# Editing a minibinder against the co-chaperone HscB

The target was the co-chaperone protein HscB homolog from Betaproteobacteria.

Target sequence: MPDHFSLFGLEPRFGLDNDLLIRAYRTVQSHVHPDRYAAAGSAEQRAALQWATLANEAYQVLSSPLRRAAYLCEQHGVPLTGESARSVPSDFLALQLEWRQTLEQIRGEHDWQRLEELRGEAVALYQQELRRLESKIDEERDFAAAAEGVHRLMFVEKFIKELETAGDDVRASPAT

Starting binder: SMREFAKYNYKEMKKLDNKEDRRRFLKFILRVLSIYLSPEDAKKIEKLDDSDDLDELEELFEELVEKV

The two are predicted to dock like this:
């Protein structure tokens, strides 16, 4: 089976051009979309469905920086199971406690300005972890360190989603 | 690889019972293959028409699949 990058004619790198990926995805789909083969023979229809399914899966993986990095690690023999399945990276334990306490205060005081400051901090860390991942994968070729970076990225992404939920609650339910 | 995937489908094409079914499926395989070729090589596939016979299509596949 072709790997995700080769399906789109792309080099296997973390840093990729999202516009190029979208265009490659659209090109493949325009050739293999099941609608083109509604009147075709069964062999053509099965092959077109297989190619379309592979393209959809590859696009879903490669369009997400987190899933793209995990895929590259797995292709280099570093799966994200076992220790990497832990909920909080060890170097982030103190940060998790600090962020949890801060978010509890924000919710209790309905302090949306402070919430936005915390969101800015989390987003900045996310961007820093993305830059570190690109260096580990594309420059250093250190997939063990990259896998640890994916785990850190997962933690920060989860917290950003928690901040989005808190934002909806803070704006909808001002302190009485 | 993409080359191996294309060769797999080529083998499946050869299992089809009649020549017209093989001809149509091979044209499908070639059109998909054009995605991964240089513009010059892809143009060879864009110029295919209903008059191309199966032997010509097979020769074109053998030429182009190694360029993927």
């Amino acid at each position: 089976m072709p790997d995700h990058f080769s399906l789109f004619g792309l080099e296997p790198r973390f840093g990729l051009d999202n516009d190029l990926l979208i265009r490659a995805y659209r090109t493949v789909q325009s050739h293999v979309h099941p609608d083109r083969y509604a009147a075709a023979g069964s062999a053509e229809q099965r092959a077109a469905l297989q190619w379309a399914t592979l393209a959809n899966e590859a696009y879903q993986v490669l369009s997400s920086p987190l899933r793209r990095a995990a895929y590259l690690c797995e292709q280099h023999g570093v799966p994200l199971t076992g220790e990497s399945a832990r909920s909080v990276p060890s170097d982030f334990l103190a940060l998790q406690l600090e962020w949890r306490q801060t978010l509890e205060q924000i919710r209790g005081e309905h302090d949306w300005q402070r919430l936005e400051e915390l969101r800015g901090e989390a987003v900045a860390l996310y961007q820093q972890e993305l830059r570190r991942l690109e260096s580990k994968i594309d420059e250093e070729r250190d997939f063990a360190a990259a896998a640890e970076g994916v785990h850190r990225l997962m933690f920060v992404e989860k917290f950003i989603k928690e901040l989005e939920t808190a934002g909806d609650d803070v704006r909808a339910s001002p302190a009485t | 690889s993409m080359r191996e995937f294309a060769k797999y489908n080529y083998k499946e094409m050869k299992k089809l019972d009649n020549k017209e079914d093989r001809r149509r499926f091979l044209k499908f395989i070639l059109r998909v293959l054009s995605i991964y070729l240089s513009p010059e090589d892809a143009k060879k596939i864009e110029k295919l028409d209903d008059s191309d016979d199966l032997d010509e299509l097979e020769e074109l596949f053998e030429e182009l699949v190694e360029k993927v």

All structures, and all verdicts on whether an edit strengthened, weakened or preserved binding, were computed rather than measured.

## Phe25 to Arg

The first mutant placed arginine in the binder's second helix, where Phe25 lay against target Ala43, Glu44 and Ala47. The modelled interface deteriorated sharply, and the starting design remained the incumbent, the best so far. The mutant could not be placed reliably on the target, probably because a charged group suited the two alanines poorly, even with a glutamate nearby.

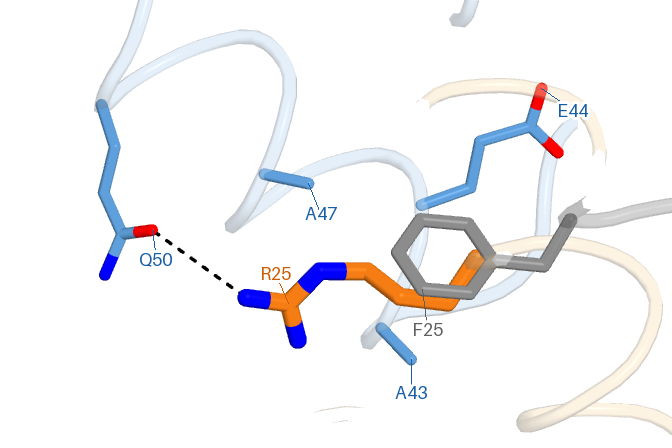
Phe25 to Arg, with the old side chain gray, the new one orange, and target Ala43, Glu44, Ala47 and Gln50 blue. Here and below, any dashes link polar atoms that lie close in one sampled model; the discussion ignores those that don't recur across predictions.

## Met2 to Leu

In the binder's first helix, Met2, which touched target Pro2, Leu7 and Trp51, became leucine. The modelled interface improved, and the edit was carried forward. Leucine kept Pro2 and Trp51 but lost Leu7; its less flexible side chain may have settled more readily on this nonpolar patch.

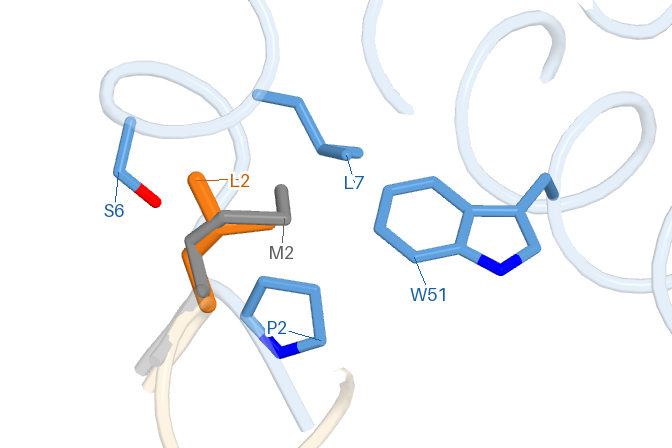
Met2 to Leu beside target Pro2, Ser6, Leu7 and Trp51.

## Phe28 to Leu

Leucine replaced binder Phe28, a second-helix residue contacting target Tyr37, Ala47, Ala48 and Trp51. A large deterioration of the modelled interface left the incumbent in place. Leucine reached only target Tyr37 and Glu44, and binder Tyr36 lost Trp51, suggesting that the broad ring had helped seat the helix.

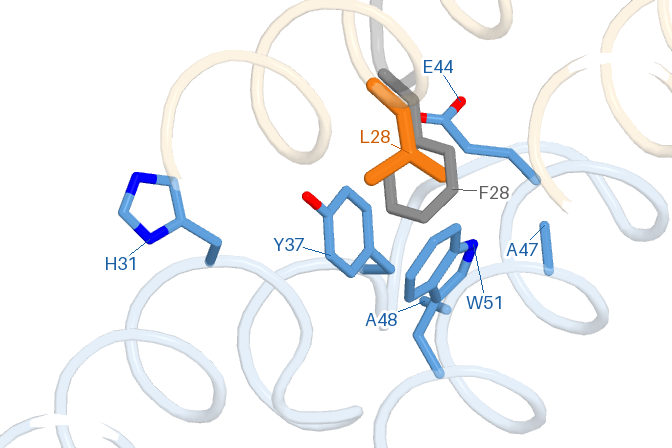
Phe28 to Leu among target Tyr37, Glu44, Ala47, Ala48 and Trp51.

## Val32 to Glu

One turn along, binder Val32, resting on target Trp51, became glutamate. The modelled interface deteriorated severely, and the edit was dropped. No dependable arrangement of the complex emerged, plausibly because burying a charge beside tryptophan was too costly.

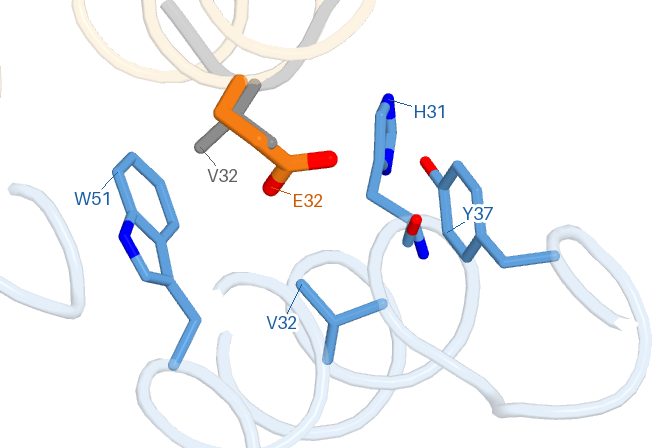
Binder Val32 to Glu near target His31, Val32, Tyr37 and Trp51.

## Leu2 to Asn

The incumbent's Leu2, in contact with target Pro2 and Trp51, was exchanged for asparagine. Leucine stayed, because the modelled interface deteriorated. Asparagine hydrogen-bonded to the backbone of target Ser6, which apparently did not repay the lost nonpolar contacts.

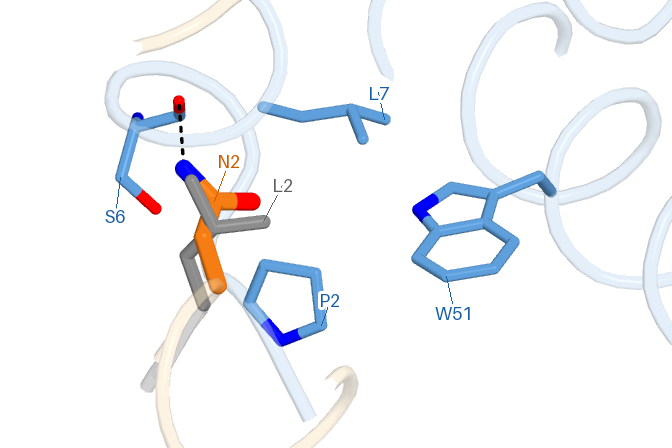
Leu2 to Asn beside target Pro2, Ser6, Leu7 and Trp51.

## Ala6 to Asn

Asparagine next replaced binder Ala6, a first-helix residue without consistent target contact. The modelled interface improved, making this mutant the incumbent. Asn6 only grazed target Trp51, so the contacts did not explain the gain.

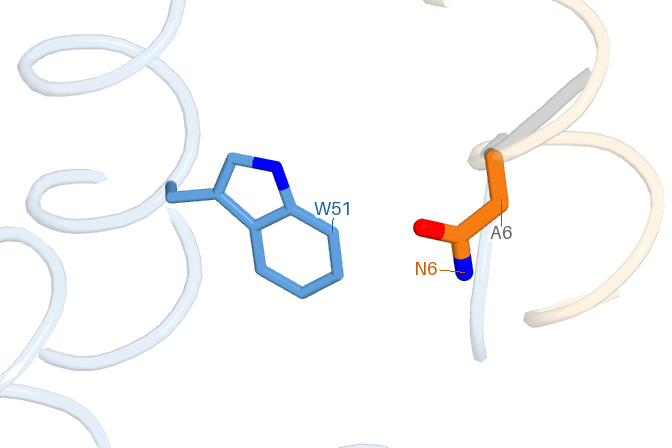
Ala6 to Asn near target Trp51.

## Phe5 to Met

Neighboring binder Phe5, spanning target Met1, Pro2, Gln50, Trp51 and Leu54, became methionine. The modelled interface was essentially unchanged, and the incumbent kept phenylalanine. Methionine retained every partner except Met1, suggesting that nonpolar bulk mattered more here than aromaticity.

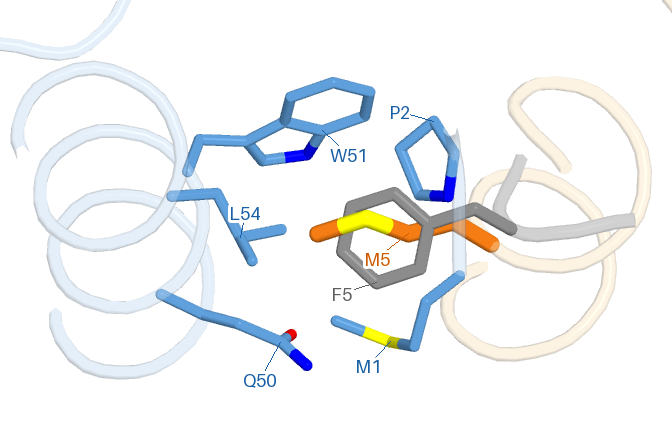
Phe5 to Met among target Met1, Pro2, Gln50, Trp51 and Leu54.

## Phe25 to Tyr

This edit added a hydroxyl to binder Phe25, the ring covering target Ala43, Glu44 and Ala47. The modelled interface deteriorated, so the incumbent stood. Tyrosine kept Glu44 and Ala47 but lost Ala43, perhaps because accommodating the polar group shifted the ring.

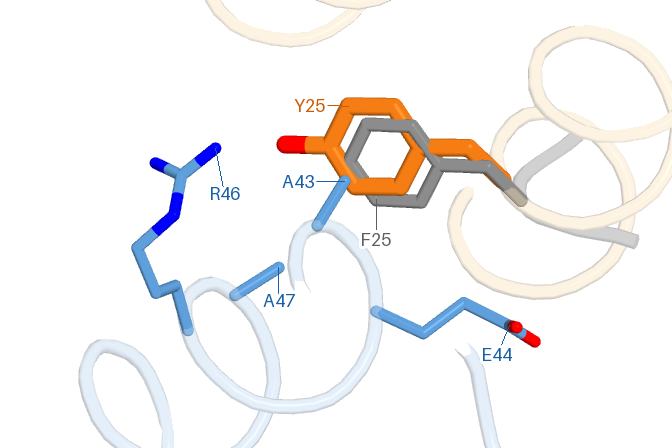
Phe25 to Tyr beside target Ala43, Glu44, Arg46 and Ala47.

## Arg31 to Phe

Binder Arg31, which brushed target His31 and Tyr37 from the second helix, became phenylalanine. With this edit the modelled interface improved, and Phe31 joined Leu2 and Asn6 in the incumbent. The ring lay against target His31 and Arg36, while binder Phe28 gained target Glu44 and lost target Val32. Better packing and the removal of a positive charge near Arg36 may both have helped.

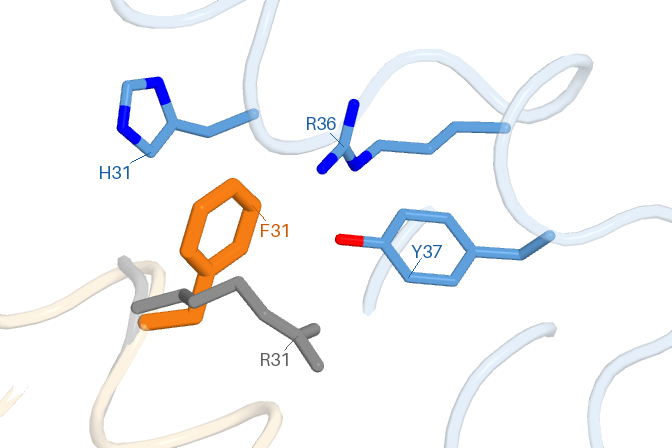
Arg31 to Phe beside target His31, Arg36 and Tyr37.

## Ser1 to Val

Valine replaced the binder's N-terminal Ser1, whose backbone hydrogen-bonded to that of target Met1. The modelled interface deteriorated greatly, and serine was retained. Valine contacted target Met1 and Pro2, but the hydrogen bond disappeared; its branched side chain may have disturbed the backbone alignment.

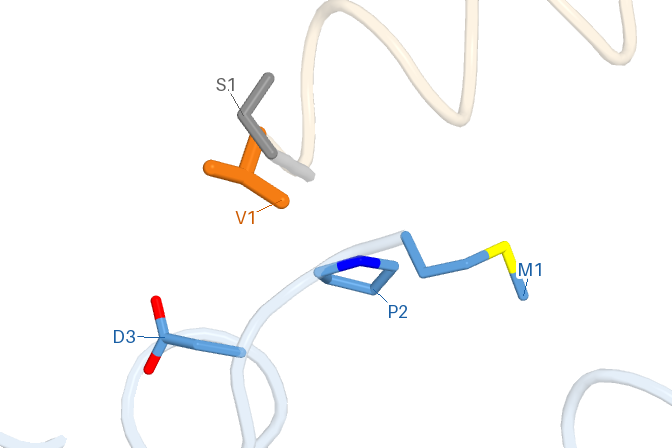
Ser1 to Val near target Met1, Pro2 and Asp3.

## Ser1 to Met

The same serine, with its backbone bond to target Met1, was then changed to methionine. This mutant was also set aside, as the modelled interface deteriorated, though less steeply. Methionine only skimmed target Met1, Pro2 and Asp3, and the missing hydrogen bond was again a likely cause.

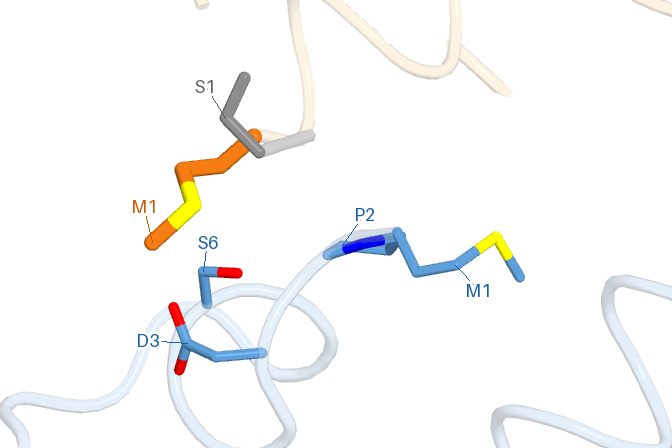
Ser1 to Met near target Met1, Pro2, Asp3 and Ser6.

## Tyr36 to Met

Methionine replaced binder Tyr36, a second-helix residue that touched target Leu7 and Trp51 and hydrogen-bonded to the Leu7 backbone. The modelled interface deteriorated drastically, and the incumbent held. The mutant's position on the target was uncertain, presumably because methionine supplied neither the ring nor the hydroxyl.

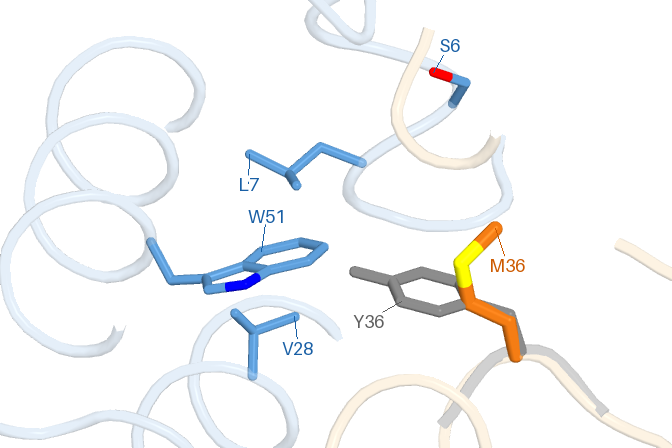
Tyr36 to Met, overlaid on the incumbent's pose, with target Ser6, Leu7, Val28 and Trp51.

## Phe28 to Gly

Binder Phe28, by now touching target Tyr37, Glu44, Ala47, Ala48 and Trp51, became glycine. Severe deterioration of the modelled interface ruled the edit out. No reliable binding position was predicted; glycine probably left a cavity and may also have loosened the helix.

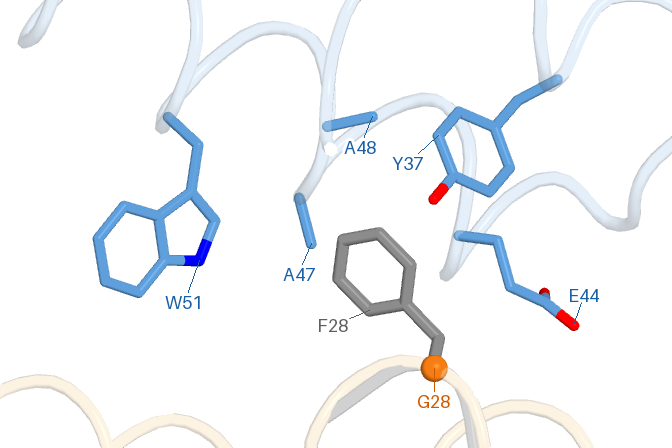
Phe28 to Gly, overlaid on the incumbent's pose, with target Tyr37, Glu44, Ala47, Ala48 and Trp51.

## Val32 to Leu

Leucine was substituted for binder Val32, which now met the target's own Val32 as well as Trp51. The modelled interface deteriorated sharply, and valine stayed. Leucine kept both partners and added target His31, but binder Phe28 lost Trp51. The larger side chain seemed to gain its contact at a neighbor's expense.

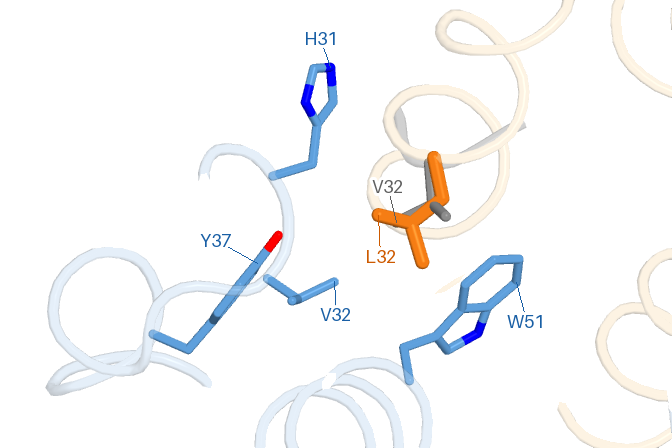
Binder Val32 to Leu among target His31, Val32, Tyr37 and Trp51.

## Phe5 to Gly

Glycine took the place of binder Phe5, which still contacted target Met1, Pro2, Gln50, Trp51 and Leu54. The incumbent remained, since the modelled interface deteriorated greatly. Glycine scarcely reached Met1, and binder Tyr36 lost Trp51, although binder Leu2 gained target Ser6. Set beside the tolerated methionine, this pointed to a need for nonpolar bulk.

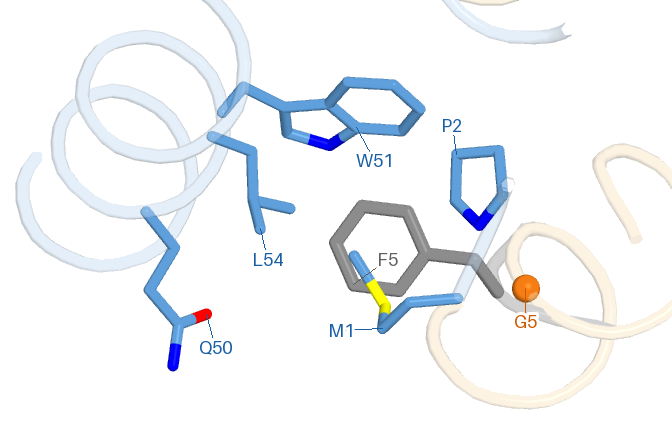
Phe5 to Gly among target Met1, Pro2, Gln50, Trp51 and Leu54.

## Phe28 to Tyr

Binder Phe28, seated against target Tyr37, Glu44, Ala47, Ala48 and Trp51, became tyrosine. The modelled interface deteriorated severely, and the edit was discarded. Tyrosine kept Tyr37, Glu44 and Ala47 and hydrogen-bonded to the Ala48 backbone, but it lost Trp51, while binder Ile35 lost target Thr27. Making room for the hydroxyl probably disturbed the fit of the helix.

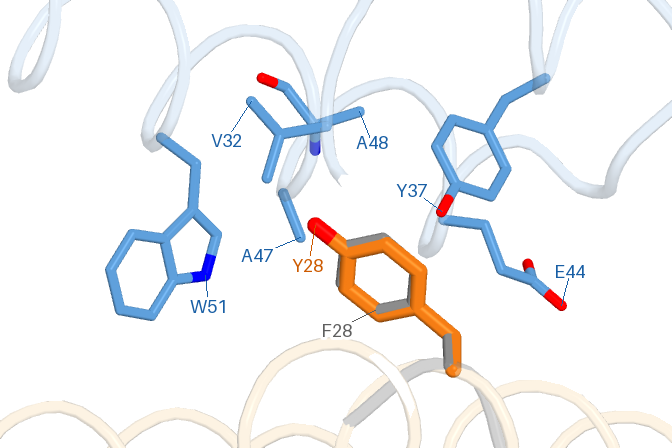
Phe28 to Tyr among target Val32, Tyr37, Glu44, Ala47, Ala48 and Trp51.

## The design with Met2 to Leu, Ala6 to Asn and Arg31 to Phe

The best design carried these three edits, and its modelled interface, predicted with confidence, was greatly improved over the start.

Final binder: SLREFNKYNYKEMKKLDNKEDRRRFLKFILFVLSIYLSPEDAKKIEKLDDSDDLDELEELFEELVEKV

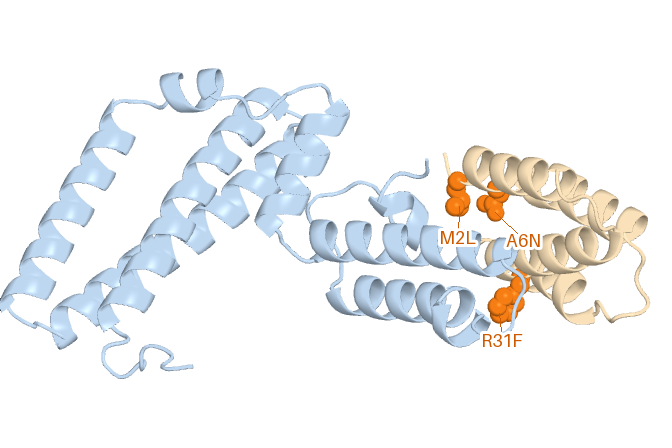
The final complex, with the target pale blue, the binder pale orange and the side chains that differ from the start as orange spheres.

The predictions favored a largely nonpolar binder face gathered around target Trp51, which binder Leu2, Phe5, Phe28, Val32 and Tyr36 all touched. Position 2 did best with leucine, and position 5 accepted phenylalanine or methionine. Position 32 preferred compact valine, and position 36 a tyrosine able to bond to the target backbone. Phenylalanine was favored at 25 and 28, against the target's alanine-rich helix, and at 31, beside target His31 and Arg36.

The models also preferred binder Ser1, with its backbone hydrogen bond, and Asn6, for unclear reasons. Binder Leu16 touched target Ala43, binder Arg24 formed a salt bridge with target Glu44, and binder Ile35 met target Thr27, Val28 and His31, but these positions went untested.

The predictions argued against charge at binder positions 25 and 32, hydroxyls on the rings at 25 and 28, loss of bulk at 5 and 28, and larger side chains at 1 and 32. New hydrogen bonds did not improve the modelled interface when they came at the cost of contact with target Trp51.